The target is an AsnC family transcriptional regulator from Litoreibacter albidus.

Target sequence: MSKMVETNHPVDQMDRKILRALQLDASLSQRDLADKVGMSQSACWRRLKALRDSGVINGQTIRINPQRVGLGLTVFVMVRTKHHSSDWLRLFRQKISAIPNVIDFYRIAGEYDYMFKVMAKDMNDFDRVYQLIIAKVDLDAVTSYITMEAIADQKDLPI

Starting nanobody, numbered sequentially along the chain: QVQLVESGGGVVQAGGSLRLSCAASGSNVKFILMAWYRQAPGNVRRLVAAISLGNGNTNYEDSVRGRFTISRDNAENTVSLQMNSLKPEDTAIYYCNVFSMDLSTLQMKHSWGQGTQVTVSS

Co-folded model of the target and the binder:
């Protein structure tokens, strides 16, 4: 078991400055980052290492414009299941997570049990994804919403 | 408010054939995909076959592939399931399901039929 298992890492004001700077520009060198937040390079390095080791920083990636890569359709899908055994739910989550077009997947409270965000090229491509979903799992109810416009997404966290 | 009318169930000897039919209707909706599911006593409901009403792409459960054929009539928003070489393990309640879009809200949902019994005697 890892020494860092599930202990909250307190994020102090200097850590927040680091995180805010990186959310704006993750390409900053350690020198530029340290200068921007007003600390030594060694102090900045130690804080970055602690933030990564604790899982506060859990990765680094790029943002891609979906329209520029042909993903012109976004659909939010809400589903209800009749099955609640732990084995069924484990398999369900595994099967849905394996579909690349499902980019966000949540268990929710209320009338529906899960919500996921599907990104697809067009309605024909969404039909293909939907056929994959229903081939893998039985869903009592499905309700979906086509997004007309992404007014704000991928915003920075308010830290 | 989508309505599904199922027909064609019944009792048949092993090795026989049945044809199920399901007609979908509703005002101000577009039907996207129709499917057949089945549920045997004490078992979970499972997909049998699906067909896209847009492009005609089909999907079949492995145990029915080659024996069952799903087909569509887009003019009537109807799908049929031709079931050949029936086996006792095909005995189940068969449910029609449709995935449809409300044309005013663009919300998509699926709707279930009441089910029709298929019984294959040995």
């Amino acid at each position: 078991m890892s020494k860092m298992v599930e202990t909250n890492h307190p994020v102090d004001q200097m850590d927040r400055k680091i995180l805010r700077a990186l959310q704006l520009d993750a390409s900053l060198s350690q020198r530029d980052l340290a200068d921007k937040v007003g600390m030594s390079q060694s102090a900045c390095w130690r804080r970055l290492k602690a933030l990564r080791d604790s899982g506060v920083i859990n990765g680094q990636t790029i943002r891609i414009n979906p329209q520029r890569v042909g993903l012109g359709l976004t659909v939010f899908v809400m589903v209800r299941t009749k099955h609640h055994s732990s084995d069924w739910l484990r398999l369900f989550r595994q099967k849905i997570s394996a579909i690349p077009n499902v980019i966000d997947f949540y268990r929710i409270a209320g009338e529906y049990d899960y919500m996921f965000k599907v990104m697809a090229k067009d309605m024909n491509d969404f039909d293909r994804v939907y056929q994959l979903i229903i081939a893998k799992v039985d869903l009592d109810a499905v309700t979906s919403y086509i997004t007309m416009e992404a007014i704000a997404d991928q915003k920075d966290l308010p830290i | 408010q989508v309505q599904l009318v199922e027909s064609g169930g019944g009792v048949v000897q092993a090795g026989g054939s049945l044809r199920l039919s399901c007609a979908a209707s509703g005002s101000n909706v577009k039907f996207i995909l129709m499917a057949w599911y089945r549920q045997a006593p004490g078992n979970v409901r499972r997909l049998v076959a699906a067909i896209s009403l847009g492009n005609g792409n089909t999907n079949y459960e492995d145990s029915v592939r080659g024996r069952f054929t799903i087909s569509r009539d887009n003019a009537e928003n109807t799908v049929s399931l031709q079931m050949n070489s029936l086996k006792p393990e095909d005995t189940a309640i068969y449910y029609c399901n449709v995935f449809s879009m409300d044309l005013s809200t663009l919300q998509m949902k699926h709707s279930w039929g009441q089910g029709t019994q298929v019984t294959v005697s040995s």

All structures and binding effects described here come from computation rather than measurement.

## Mutant 1: S52T and N59F

In the binder's CDR2, Ser52 hydrogen-bonds to target Asp127, and Asn59 grazes Gln131 and Ala135. The mutant scores far below its parent, the starting design. It cannot be placed reliably on the target. Both mutations add bulk, and either could crowd the target helix.

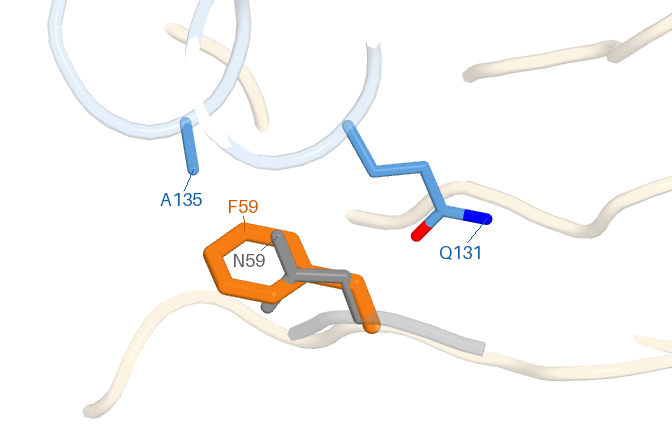
N59F near target Gln131 and Ala135, overlaid on the parent's pose, with the old side chain gray, the new one orange and target residues blue. The close-ups each come from a single predicted structure, whose polar contacts are dashed; only those that persist from model to model count as bonds in the text.

## Mutant 2: L33I and F99W

Binder Leu33 (CDR1) rests against target Tyr130 and Gln131, and binder Phe99 (CDR3) against Phe126 and Tyr130. Predicted affinity falls sharply. No dependable complex emerges. The larger indole may not fit among the target's aromatic rings, although the two mutations are not separated.

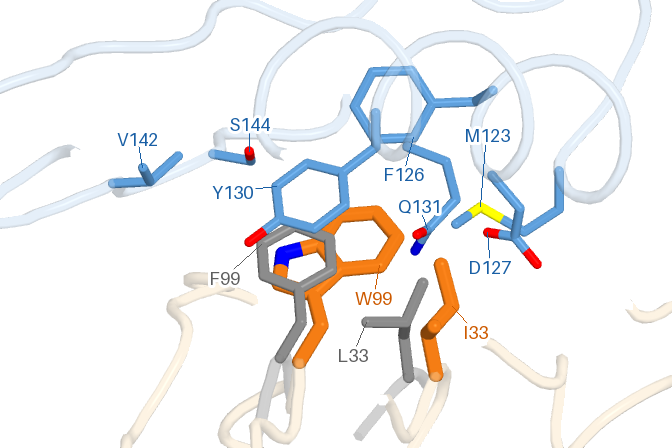
F99W and L33I, with target residues including Phe126, Tyr130 and Gln131.

## Mutant 3: N57R and F99Y

Binder Asn57 (CDR2) makes a backbone hydrogen bond with target Gln131, while binder Phe99 lies against Phe126 and Tyr130. The pair is predicted to be beneficial, and this mutant becomes the parent. Arg57 keeps the backbone bond, forms a salt bridge with target Asp127 and lies along Arg128 and Gln131. Tyr99 preserves the aromatic contacts and hydrogen-bonds to target Ser144, and binder Lys109 now meets Thr143. Each mutation adds a polar interaction without giving up an old contact, so both may contribute.

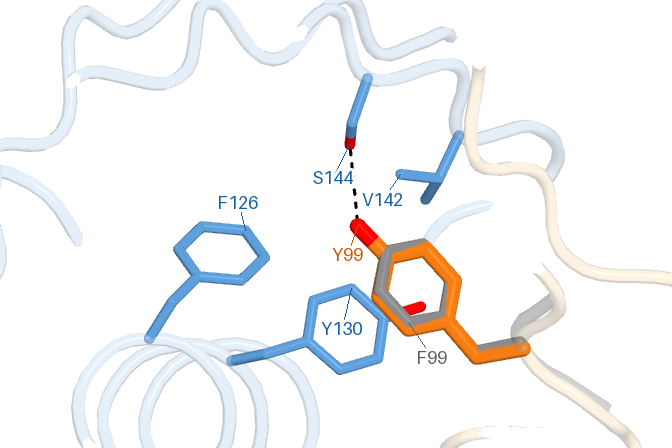
F99Y with target Phe126, Tyr130, Val142 and Ser144.

## Mutant 4: Y99R

Binder Tyr99 touches target Phe126 and Tyr130 and bonds to Ser144. Arginine here is computed to be highly unfavorable. The binding mode becomes uncertain, probably because a flexible, charged chain replaces a ring in largely nonpolar surroundings.

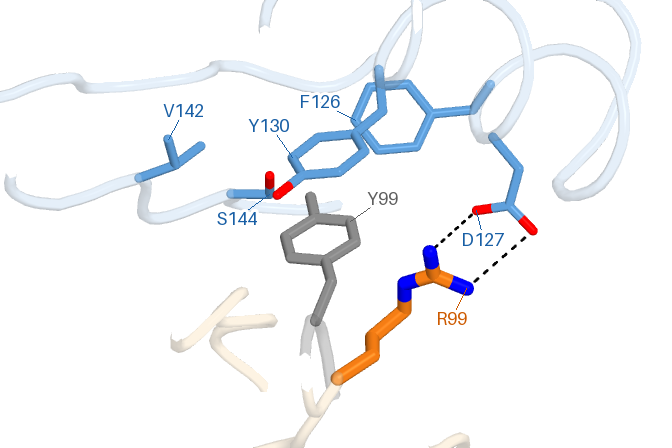
Y99R with target Phe126, Asp127, Tyr130, Val142 and Ser144.

## Mutant 5: T58S

Binder Thr58 (CDR2) makes only glancing contact with target Gln131. The mutation is predicted to be neutral, and the parent is retained. Ser58 is equally peripheral, suggesting that the methyl group matters little. Binder Arg57 gains a hydrogen bond to the target's Asn124 backbone but loses its packing against Gln131, and binder Leu33 leaves Tyr130.

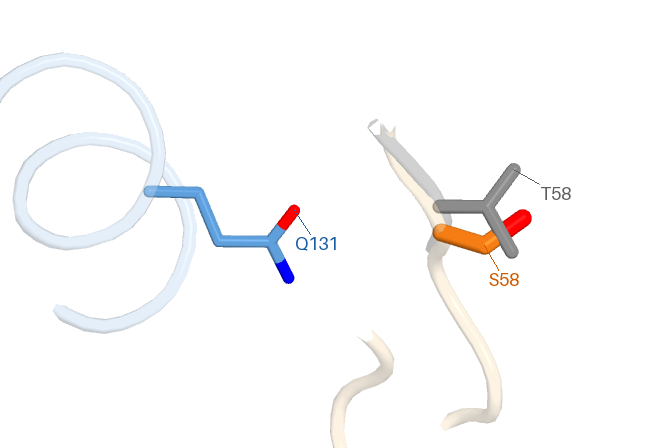
T58S beside target Gln131.

## Mutant 6: R57N and Y99I

Binder Arg57 pairs with target Asp127 and contacts Arg128 and Gln131, while binder Tyr99 engages Phe126, Tyr130 and Ser144. These mutations are expected to hurt badly. No reliable pose is found. Since the starting design docks with Asn57 and differs from this mutant only at position 99, isoleucine appears a poor substitute for an aromatic ring.

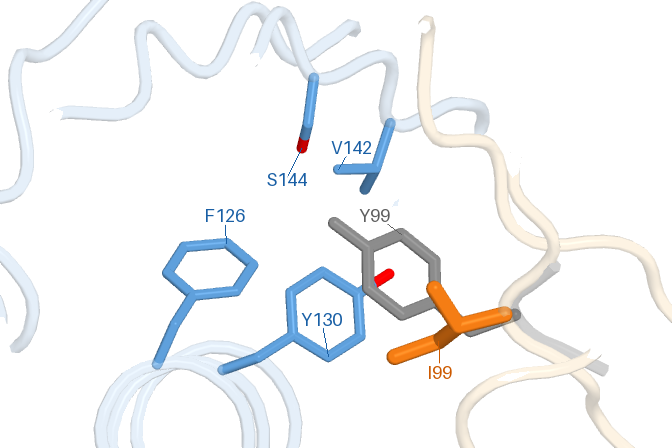
Y99I with target Phe126, Tyr130, Val142 and Ser144.

## Mutant 7: A50I

Binder Ala50 (CDR2) just reaches target Ile134. With isoleucine, predicted affinity drops steeply. Ile50 contacts target Gln131 and Ile134, and binder His110 gains packing against Tyr130. However, binder Leu47 loses Ile134, Lys109 loses Thr143, and His110 loses its backbone bond with Val142. The added bulk seems to displace more useful interactions.

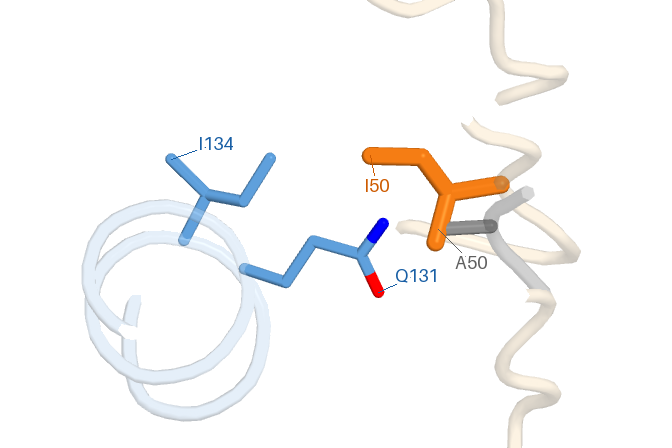
A50I with target Gln131 and Ile134.

## Mutant 8: S52F

The hydroxyl of binder Ser52 bonds to target Asp127. Phenylalanine is predicted to be strongly deleterious. The mutant has no trustworthy docking position, plausibly because the ring removes that bond and puts nonpolar bulk beside a carboxylate.

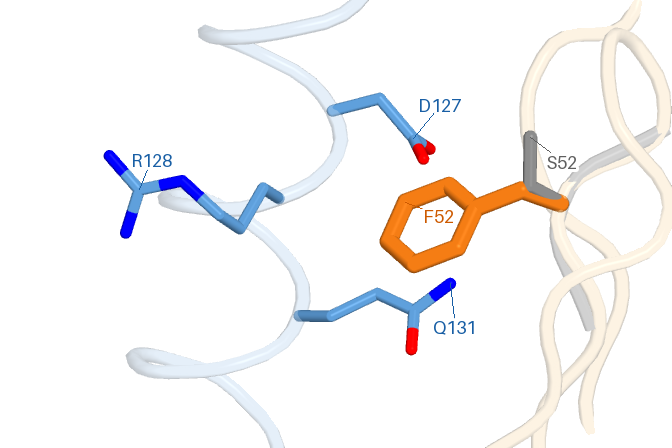
S52F overlaid on the parent's pose, with target Asp127, Arg128 and Gln131.

## Mutant 9: A50S and M101L

Both original residues make marginal contacts, binder Ala50 with target Ile134 and binder Met101 (CDR3) with Met123 and Ile146. This mutant scores far below the parent. Ser50 hydrogen-bonds to target Gln131, and Leu101 skims only Ile146. Binder His110 gains packing against Tyr130, while Leu33 loses it and Gln107 loses its hydrogen bond to target Tyr145. These modest shifts do not readily explain so large a change.

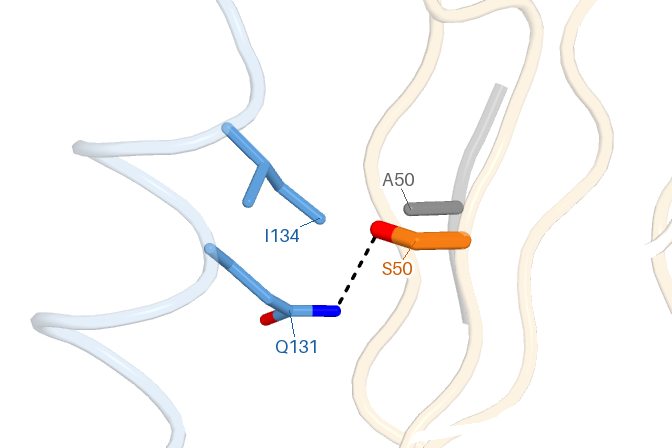
A50S with target Gln131 and Ile134.

## Mutant 10: L33I and Q107I

Binder Leu33 contacts target Tyr130 and Gln131. Binder Gln107 (CDR3) lies against Thr143 and Tyr145 on a target strand and hydrogen-bonds to the latter. Predicted affinity rises, and both mutations pass into the new parent. Ile33 now touches target Asp127 and Tyr130, while Ile107 keeps only nonpolar contact with Tyr145. A β-branched residue may suit the extended backbone at 107, but neither mutation can be credited alone. The tolerance of Ile33 here points to Trp99 as the likelier problem in mutant 2.

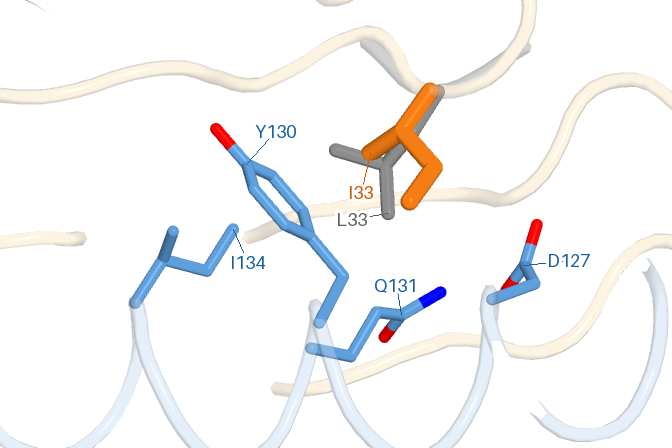
L33I with target Asp127, Tyr130, Gln131 and Ile134.

## Mutant 11: I33V and I107P

Binder Ile33 sits against target Asp127 and Tyr130, and binder Ile107 against Tyr145. The combination is computed to be very unfavorable. Val33 reaches only Tyr130, while Pro107 still touches Tyr145. The shorter valine may leave a gap, or proline may distort the backbone next to binder Met108, which pairs with target Ser144.

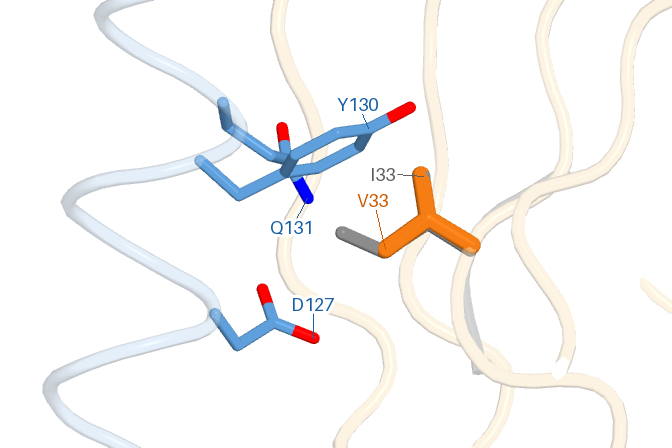
I33V with target Asp127, Tyr130 and Gln131.

## Mutant 12: N59L and I107V

Binder Asn59 brushes target Gln131 and Ala135, and binder Ile107 leans on Tyr145. The mutant scores about level with the parent and is not carried forward. Val107 retains the Tyr145 contact. Leu59 settles against Gln131 and Ala135, but binder Leu47 loses Ala135, so the new packing may simply replace the old.

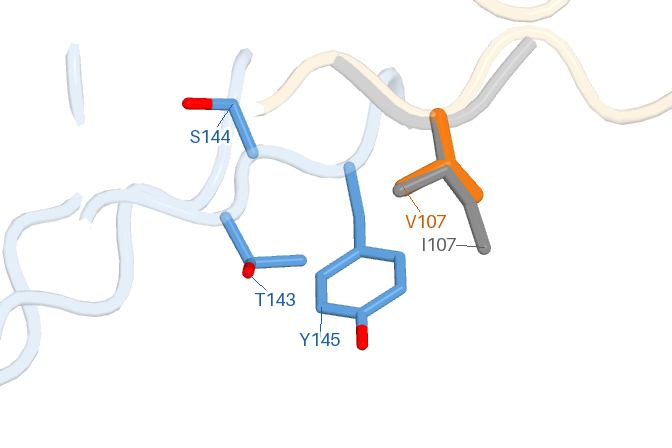
I107V with target Thr143, Ser144 and Tyr145.

## Mutant 13: S52A and K109A

Binder Ser52 bonds to target Asp127, and binder Lys109 (CDR3) lies across Thr143. Truncating both is expected to hurt severely. The complex is no longer modelled with confidence. Either loss could be responsible, though a need for the small hydroxyl side chain would fit all the mutants tried at position 52.

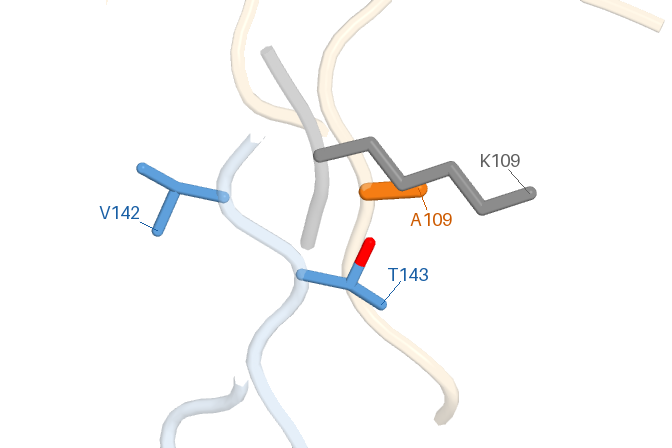
K109A with target Val142 and Thr143.

## Mutant 14: I33Y and Y99M

Binder Ile33 and Tyr99 both touch target Tyr130, with Ile33 also meeting Asp127 and Tyr99 engaging Phe126 and Ser144. A large fall in predicted affinity follows. Tyr33 spreads over target Tyr130, Gln131 and Ile134, while Met99 keeps only Tyr130. Binder Leu47 loses Ile134, and Arg57 loses its backbone bond with Gln131. Crowding at 33 and the missing ring at 99 may both play a part.

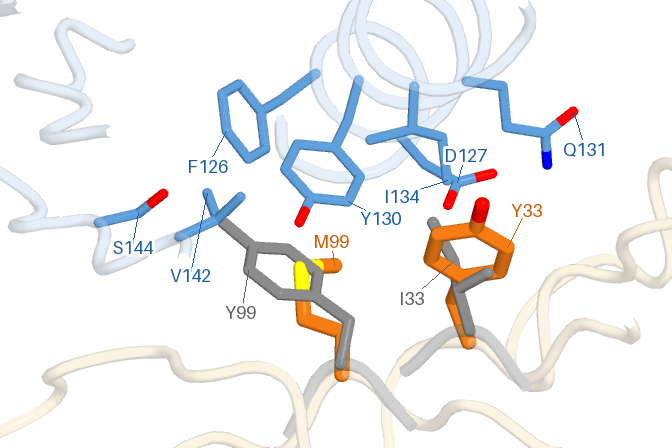
I33Y and Y99M, with target residues including Phe126, Tyr130, Gln131 and Ile134.

## Mutant 15: I33R and I107Q

Binder Ile33 contacts target Asp127 and Tyr130, and binder Ile107 contacts Tyr145. The pair is predicted to be highly deleterious. No convincing pose results. This sequence differs from mutant 3 only at position 33, which implicates the arginine. Despite the nearby target Asp127, a long, charged chain apparently does not suit this site.

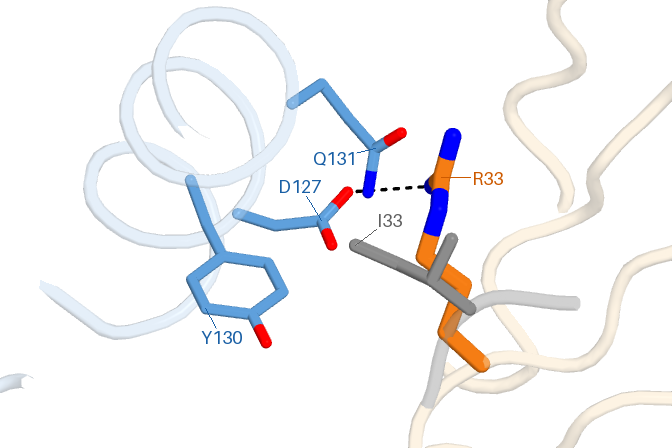
I33R with target Asp127, Tyr130 and Gln131.

## Mutant 16: H110M

Binder His110 (CDR3) hydrogen-bonds to target Tyr130, touches Tyr130 and Val142, and pairs with the Val142 backbone. Methionine is expected to help, and the mutant becomes the parent. Met110 gives up Tyr130 but keeps the backbone bond and nestles against target Ala141 and Val142. A flexible, nonpolar chain probably matches these residues better than a polar imidazole does.

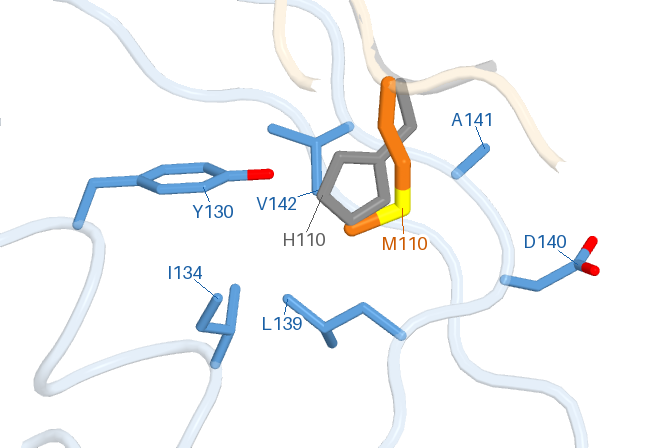
H110M with target residues including Tyr130, Ala141 and Val142.

## Mutant 17: Y99M and I107Q

Binder Tyr99 engages target Phe126, Tyr130 and Ser144, and binder Ile107 rests on Tyr145. The mutant scores below the parent and is set aside. Met99 touches target Tyr130 and Val142 but loses Phe126 and Ser144. Gln107 recovers its Thr143 contact and Tyr145 hydrogen bond, and binder Asn59 bonds to the target's Gln131 backbone. These gains apparently fail to offset the loss of the tyrosine ring, the isoleucine or both.

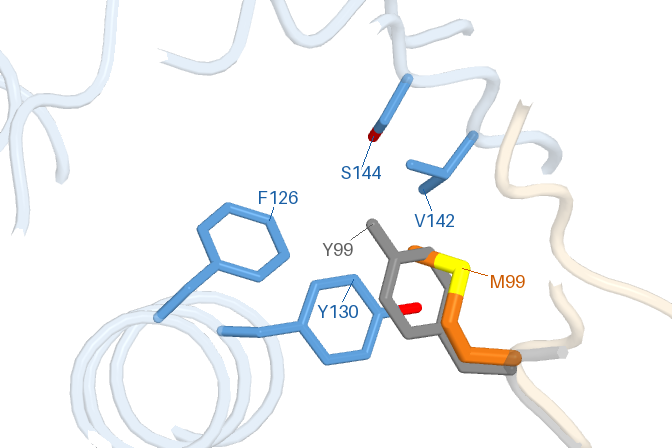
Y99M with target Phe126, Tyr130, Val142 and Ser144.

## Final design

Mutant 16 is the best design overall, carrying L33I, N57R, F99Y, Q107I and H110M. It scores far above the starting nanobody, and its interface is predicted with confidence.

Final sequence: QVQLVESGGGVVQAGGSLRLSCAASGSNVKFIIMAWYRQAPGNVRRLVAAISLGNGRTNYEDSVRGRFTISRDNAENTVSLQMNSLKPEDTAIYYCNVYSMDLSTLIMKMSWGQGTQVTVSS

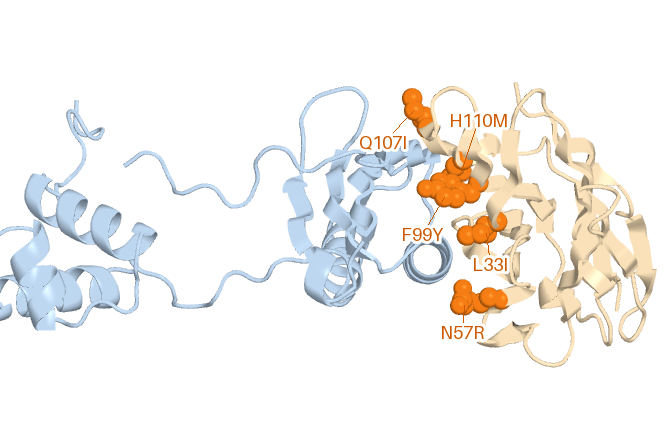
The final complex, with the target pale blue, the binder pale orange and the side chains that differ from the start as orange spheres.

## What the predictions favor

Along the target helix, the predictions favor a tyrosine at binder position 99, where its ring meets Phe126 and Tyr130 and its hydroxyl reaches Ser144 on the adjoining strand. They also favor a medium-sized aliphatic residue at 33 against target Tyr130, and serine at 52 with arginine at 57 to engage target Asp127.

Along the target strand, binder Met108 and Met110 pair through their backbones with Ser144 and Val142, and Lys109 covers Thr143. Nonpolar side chains are favored here, with methionine at 110 and isoleucine or valine at 107 against target Tyr145. Binder Leu106 on target Met148 and the framework contacts (Val44 with target His83, Arg45 with Asp138, Leu47 with Ile134 and Ala135, Trp112 with Asp140) complete the interface, but these binder positions are not varied.

The predictions argue against added bulk at binder positions 50 and 52, and against arginine at 33 or 99. On the weaker evidence of paired mutations, they also disfavor other replacements of Ser52, tryptophan or aliphatic residues at 99, valine or tyrosine at 33, and proline at 107. A new contact is not expected to help if it displaces an established one.